Nanobody design against the MG10 domain-containing bacterial alpha-2-macroglobulin protein of Prevotellaceae

Target: MRRVIVPAESQGRGKAQAKVGEKVKVTLIITADRDYDFVKIVDKRAACLEPVNQLSGYQWGMECYVSPKDNTTNFYFNRLSKGKHFVEMEYYVDRKGDYQSGSCTAECTYSPEFGGRTEAYKMTVNN

Starting nanobody, numbered sequentially along the chain: QVQLVESGGGLVQAGGSLRLSCAASGATSSIKVMTWFRQAPGKEREFVAAVLVRSGVATYLPSVKGRFTISRDNAKNTVYLQMSSLKPEDTAVYYCGGKKTYHNIDYGPPDYWGQGTQVTVSS

Modelled complex:
Amino acid sequence: MRRVIVPAESQGRGKAQAKVGEKVKVTLIITADRDYDFVKIVDKRAACLEPVNQLSGYQWGMECYVSPKDNTTNFYFNRLSKGKHFVEMEYYVDRKGDYQSGSCTAECTYSPEFGGRTEAYKMTVNN
Amino acid sequence: QVQLVESGGGLVQAGGSLRLSCAASGATSSIKVMTWFRQAPGKEREFVAAVLVRSGVATYLPSVKGRFTISRDNAKNTVYLQMSSLKPEDTAVYYCGGKKTYHNIDYGPPDYWGQGTQVTVSS
């Protein structure tokens, strides 16, 4: 599983730069080696990221339920089919400073061998 | 109605480079992911690369990662596959695809196909 922030200012080595008020997208790339049922993904986002859409709801293009929380964005799949999948979430950047995310983790309760984790990313936010 | 037209294929020596283009026209707003597949004679179709239309985030077949780059030009509704360090095993017909969803992007047919463009890499 990979996590990518767009627009990342490119020259960073795991760092992103943004300005207050900018929209950014966080993209997850998930590869499943077979079909899985009831997959949960928890994205521990950087504290400067505020979801553009704060309401929980089903996202048909991603075929998952998206649930933004105070510190995380959670994604629930009833079924995650074999192959590659994208998950995408938009955020406003709401405060200047230097921030570090938590990891993003994937798990499946009924298939404990399924799992994934990303590295943390860092953000520098300027006015 | 979506039309995808590939171009840029040809004959190239091993180690060489080519850039494939895929021009999209019609009702393209439904397309979320653009893909490239390839098919060599006598082999099954193989996923090569995909790019998210809105963000430009990409993923690749492991054997081409580092050699191929998929990218997108928003103004032209065109997707590119920059191929470098080409090998004879890259010889195939390359197809551009478009998907209306984000899931299962490397299996099954995309929602829209191009006609394909031949790439031949000689040793």

All structures and binding effects here are computed estimates that only experiments could confirm.

Variant 1. R54K and S55T changed neighboring residues in the binder's CDR2. R54 had sat near the like-charged K25 of the target, and S55 had hydrogen-bonded to target E88. The pair gave a predicted gain and was carried forward. K54 made a backbone hydrogen bond with target S10, while T55 rested against target V6 and K25 and bonded through its backbone to S10 and G12. Relief of charge repulsion and a closer fit to this target loop may both have helped.

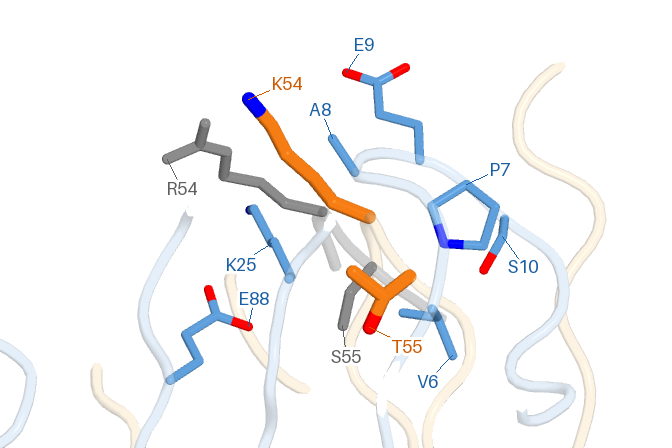
R54K and S55T near target V6, S10, K25 and E88, with old side chains gray, new ones orange and target residues blue. Throughout, dashed lines are the polar contacts of just the one model drawn; some don't hold up in repeat predictions, and the text doesn't count them.

Variant 2. Y102L and Y107R were made in CDR3. Y102 had lain against target M62, F86 and E88, hydrogen-bonding to E88 and, backbone to backbone, to G61 and F86. Y107 had touched target K82 and G83. This variant was a better predicted binder, and both changes were kept. L102 preserved the packing and backbone bonds, giving up only the bond to E88. R107 added a hydrogen bond to the K82 backbone, which may have outweighed the nearby like charge, though neither change was tested alone.

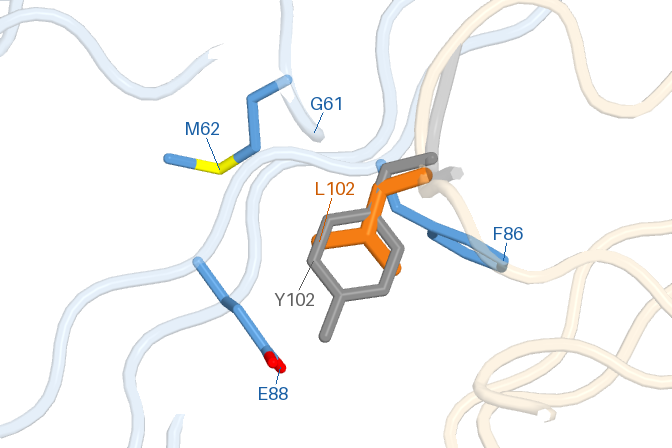
Y102L beside target G61, M62, F86 and E88.

Variant 3. A50Y enlarged a CDR2 residue whose methyl group had touched target F86. The result was a large predicted loss, and the complex could not be modelled with confidence. Several binder side chains already surrounded F86, probably leaving no room for a tyrosine ring.

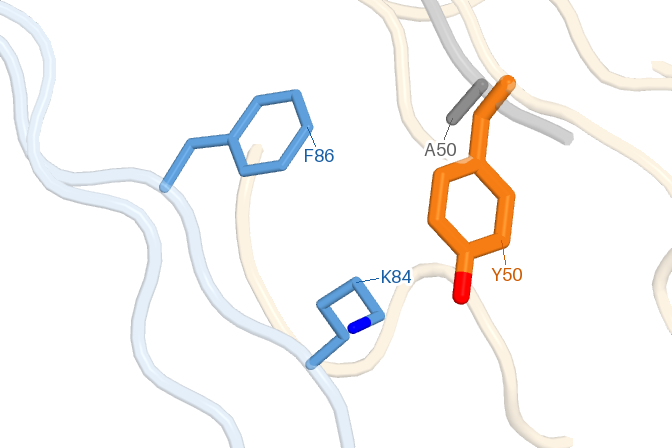
A50Y with target K84 and F86.

Variant 4. A50H was combined with I105T in CDR3. Both old residues had contacted target F86, and I105 had also lain along target K84 and shared a backbone hydrogen bond with it. The combination was computed to be strongly unfavorable, with no reliable binding arrangement. Histidine may have crowded the site as tyrosine seemed to, and threonine offered less nonpolar surface than isoleucine. Either could have been responsible.

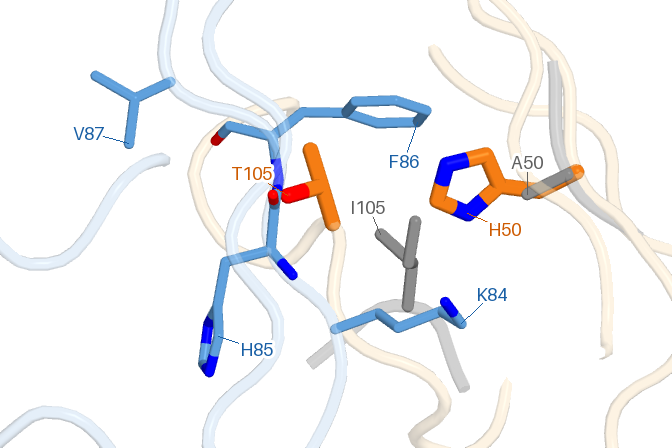
A50H and I105T, overlaid on the earlier design's pose, near target K84, H85 and F86.

Variant 5. L52F in CDR2 came with R107K in CDR3. L52 had rested on target T27 and F86, and R107 had hydrogen-bonded to the backbone of target K82. The variant was a poorer predicted binder than the best design so far. F52 kept its contacts and reached target E88, but K107 lost the hydrogen bond. Binder K54 and T55 also lost their bonds to target S10 and G12, with K54 forming salt bridges to target E88 and E90 instead. The larger ring may have shifted CDR2, and the new charge pairs apparently did not compensate.

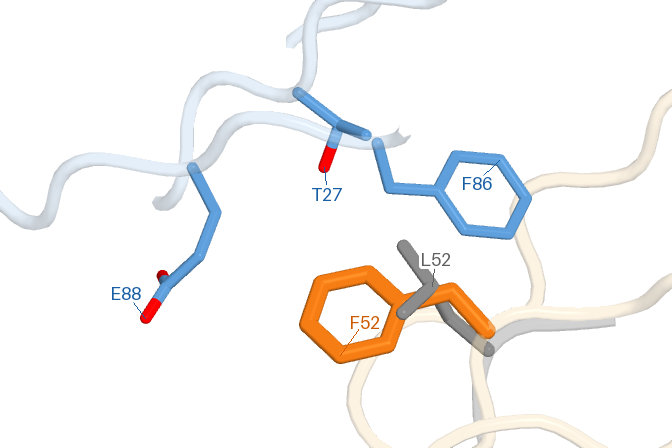
L52F among target T27, F86 and E88.

Variant 6. L102Q and N104K both altered CDR3. L102 had nestled against target M62, F86 and E88, while N104 had hydrogen-bonded to target S81 and, through its backbone, to K84 and H85. A large predicted loss followed, and the binder's placement became uncertain. Glutamine put a polar amide against methionine and phenylalanine, and lysine added positive charge near target K82 and K84. Both were plausible penalties.

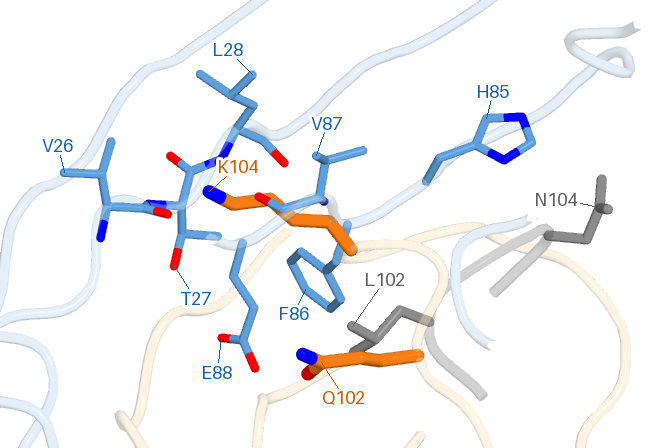
L102Q and N104K, overlaid on the earlier design's pose, near target H85, F86 and E88.

Variant 7. G56L in CDR2 was paired with L102D. G56 had only grazed target S10, Q11 and G12, whereas L102 had combined side-chain packing with backbone bonds to target G61 and F86. Together the changes were computed to be highly unfavorable. D102 lost the M62 contact and the G61 bond and placed a negative charge near target E88. L56 touched target Q11, but binder T55 and framework R72 lost hydrogen bonds to that loop. Charge repulsion and a disturbed CDR2 probably both contributed.

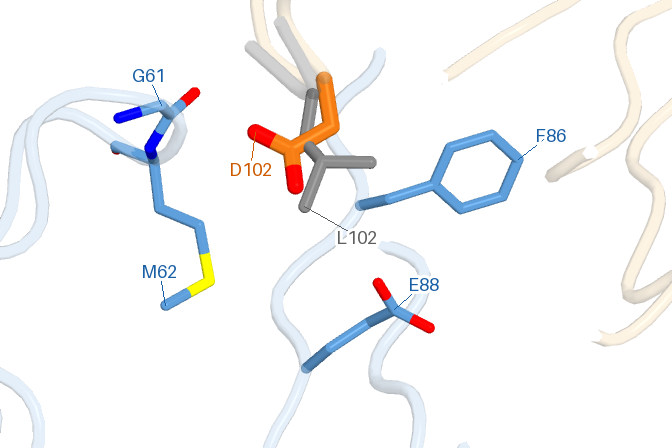
L102D beside target G61, M62, F86 and E88.

Variant 8. L52Q replaced the leucine lying against target T27 and F86. This single change made a much poorer predicted binder, for which no dependable complex emerged. Glutamine is close to leucine in size, so the likely problem was polarity: an amide is costly to bury beside an aromatic ring unless it finds hydrogen-bond partners.

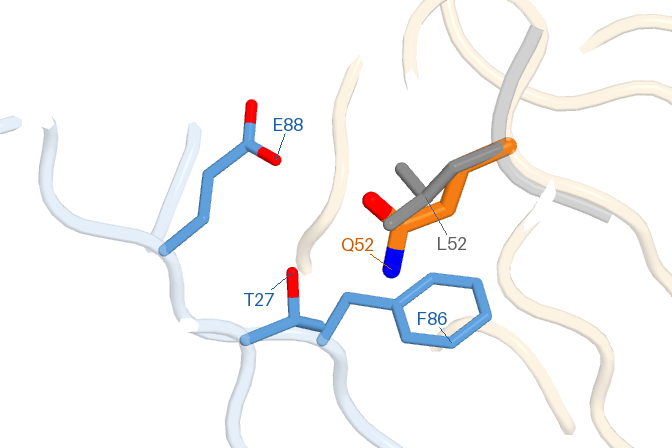
L52Q, overlaid on the earlier design's pose, with target T27, F86 and E88.

Variant 9. T55S and L102Y restored two starting residues. T55 had contacted target V6 and K25, and L102 had contacted target M62, F86 and E88. The reversal produced a predicted loss. S55 retained the backbone bonds to target S10 and G12 but lost the packing, presumably for lack of threonine's methyl group, and binder K54 lost its bond to S10. Y102 regained its hydrogen bond to E88, which was not enough to make the pair competitive.

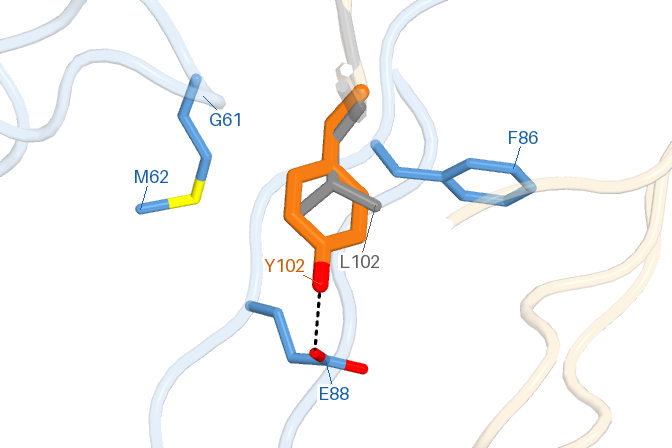
L102Y beside target G61, M62, F86 and E88.

Variant 10. H103Y changed a CDR3 residue that had touched target E63 and hydrogen-bonded to it and to the backbone of target G61. The change was computed to be favorable, and this became the best design so far. Y103 contacted target M62, E63, F77, S81 and H85, made a backbone bond with G61, and hydrogen-bonded to S81 and the R79 backbone. The longer ring seemed to fill a pocket that histidine had only partly occupied, bringing its hydroxyl within reach of polar partners.

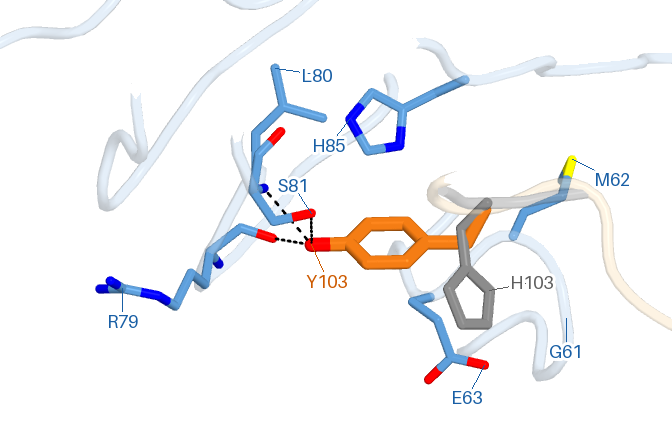
H103Y among target M62, E63, R79, S81 and H85.

Variant 11. L52I moved the branch point of a side chain that now touched target T27, F86 and E88. Predicted binding was essentially unchanged, and leucine stayed. I52 gave up T27 but kept F86 and E88. Set beside the glutamine result, this suggested that nonpolar cover for F86 mattered more than the exact shape.

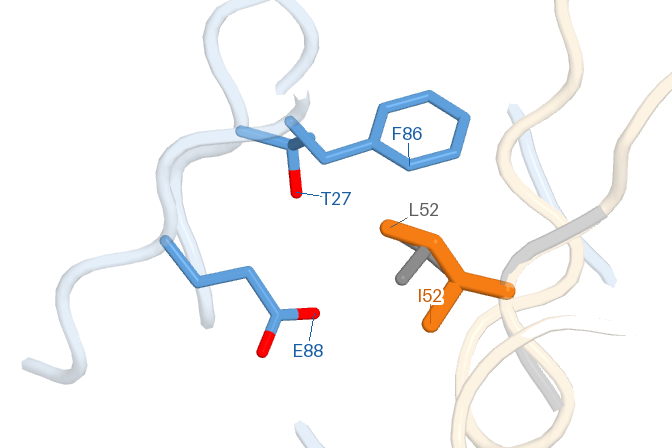
L52I among target T27, F86 and E88.

Variant 12. V33Y in CDR1 was combined with T55N. V33 had touched target F86, and T55 had leaned on target V6 and K25. The resulting design was a poorer predicted binder. Y33 gained no new partner despite its bulk. N55 kept V6 but traded the K25 contact for a hydrogen bond to target T27. Crowding near F86 or weaker packing at position 55 could explain the result, but the contacts did not settle it.

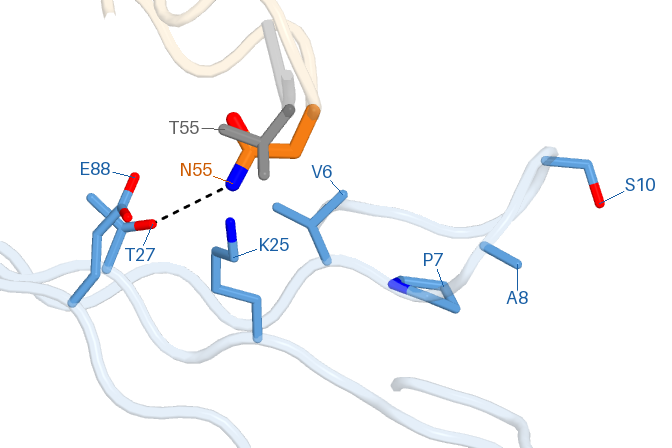
T55N near target V6, K25 and T27.

Variant 13. Y103R replaced the tyrosine that had spanned target M62, E63, F77, S81 and H85 and bonded to R79 and S81. It brought a predicted loss. R103 formed a salt bridge with E63 and hydrogen bonds to H85 and nearby backbone, but lost S81 and the backbone bond with target G61. Binder L52, T101 and N104 each lost packing as well. A flexible, charged chain probably fitted the pocket less well than a rigid ring, even with an acidic partner available.

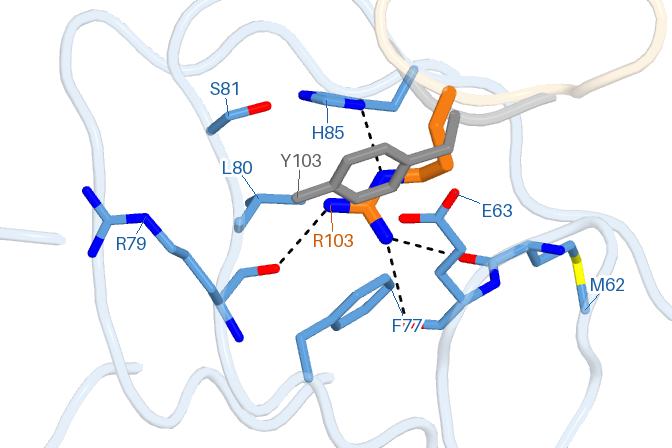
Y103R among target M62, E63, F77, R79 and H85.

Variant 14. L102V and Y103F trimmed adjacent CDR3 side chains. L102 had touched target M62, F86 and E88, Y103 had bonded to target R79 and S81, and both had made backbone bonds with target G61. The predicted loss was large. Neither new residue bonded to G61, V102 no longer reached E88, and F103 touched only G61, M62 and E63. Losing the hydroxyl while placing a shorter, beta-branched residue next door may have unseated this stretch of the loop.

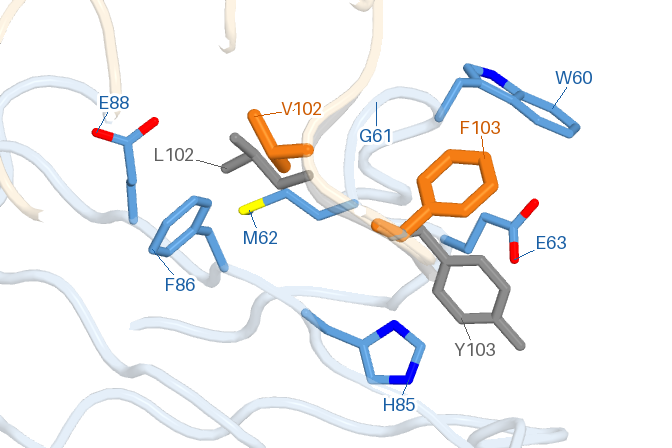
L102V and Y103F near target G61, M62, E63, F86 and E88.

Variant 15. Y103F was next paired with I105S. Y103 had hydrogen-bonded to target R79 and S81, and I105 had covered target K84 and F86. This variant was a far poorer predicted binder and could not be placed reliably on the target. It lacked both the tyrosine hydroxyl and most of the nonpolar bulk at position 105, so CDR3 may have lost two supports at once.

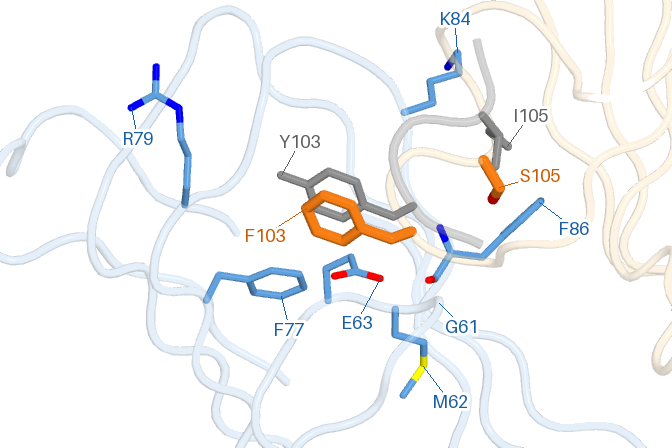
Y103F and I105S, overlaid on the earlier design's pose, near target F77, R79, K84 and F86.

Variant 16. I105Y and R107L changed the later part of CDR3. I105 had sat against target K84 and F86, and R107 had touched target K82 and G83 and bonded to the K82 backbone. The pair was computed to be very unfavorable, leaving the binding mode unresolved. Tyrosine may have been too large for the space beside F86, and leucine's side chain could not supply arginine's hydrogen bond.

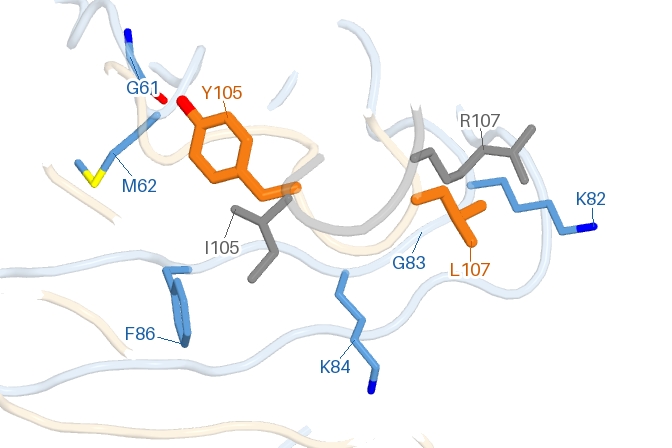
I105Y and R107L, overlaid on the earlier design's pose, near target K82, G83, K84 and F86.

Variant 17. A50L accompanied Y103K. A50 had by now only brushed target F86, while Y103 had occupied the pocket lined by target M62, E63, F77 and H85. The outcome was a large predicted loss without a trustworthy model of the complex. Either change could account for it, since enlarging position 50 and putting a basic chain at 103 had each fared poorly alone.

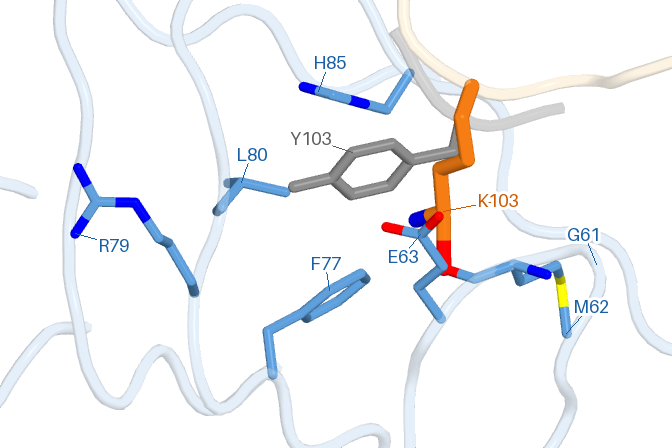
Y103K among target M62, E63, F77, R79 and H85.

Variant 18. L102F and Y103F put phenylalanine in place of both the leucine against target M62, F86 and E88 and the tyrosine bonded to target R79 and S81. The variant was a poorer predicted binder. F102 reproduced leucine's contacts, whereas F103 touched target E63, F77, L80 and H85 but made no hydrogen bonds, making it the likelier cause. The loss was smaller than in variant 14, which differed only at position 102, so phenylalanine appeared to suit that site better than valine.

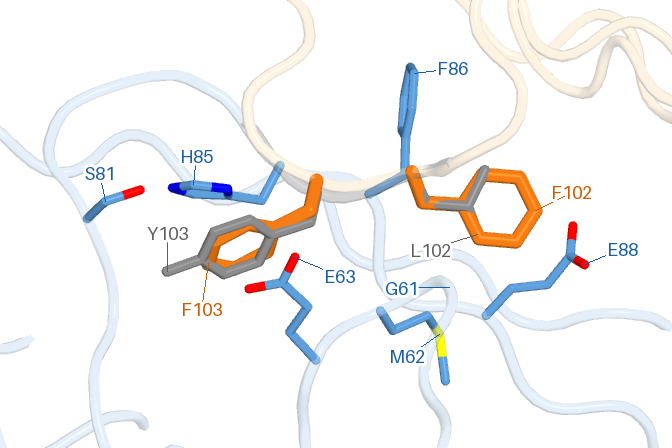
L102F and Y103F near target G61, M62, S81, H85 and F86.

The best design overall was variant 10, carrying R54K, S55T, Y102L, H103Y and Y107R. It was a far better predicted binder than the starting nanobody, and its interface was modelled with confidence.

Final nanobody: QVQLVESGGGLVQAGGSLRLSCAASGATSSIKVMTWFRQAPGKEREFVAAVLVKTGVATYLPSVKGRFTISRDNAKNTVYLQMSSLKPEDTAVYYCGGKKTLYNIDRGPPDYWGQGTQVTVSS

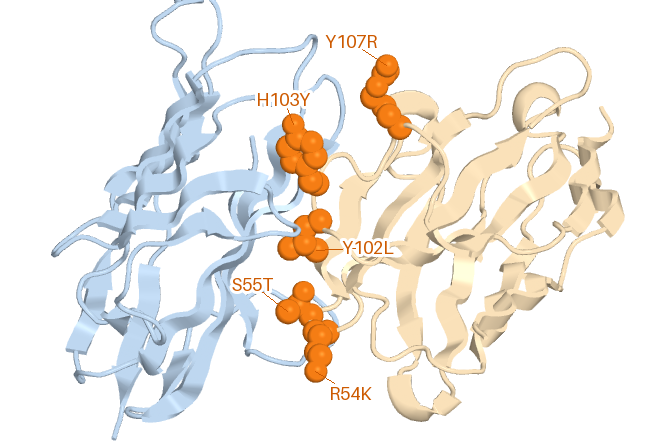
The whole final complex, with the target pale blue, the binder pale orange and side chains that differ from the start as orange spheres.

The predictions favored a close-fitting, mostly nonpolar surround for target F86, supplied by binder V33, L52, T59, L102 and I105. Position 52 accepted leucine or isoleucine but not glutamine, and position 50 did best as alanine. Leucine at 102 and isoleucine at 105 were the preferred choices, although their alternatives were only tested alongside other changes.

In CDR3, the models favored preserving the backbone bonds from binder positions 102 to 105 to target G61, K84 and F86. The clearest side-chain preference was tyrosine at 103, with its ring against target M62, F77 and H85 and its hydroxyl available to R79 and S81. Arginine at 107, bonded to the target K82 backbone, and lysine at 54 with threonine at 55, near target S10, V6 and K25, arrived in favorable pairs of changes. Binder V57 covered target V4, V6, T27 and I29 but was never varied.

The predictions argued against extra bulk at binder position 50, polar or acidic replacements for the aliphatic residues around target F86, and removal of the binder's Y103 hydroxyl. Variants that gained salt bridges while losing backbone bonds were also poorer predicted binders, so close packing and intact backbone pairing appeared to matter more than added charge pairs.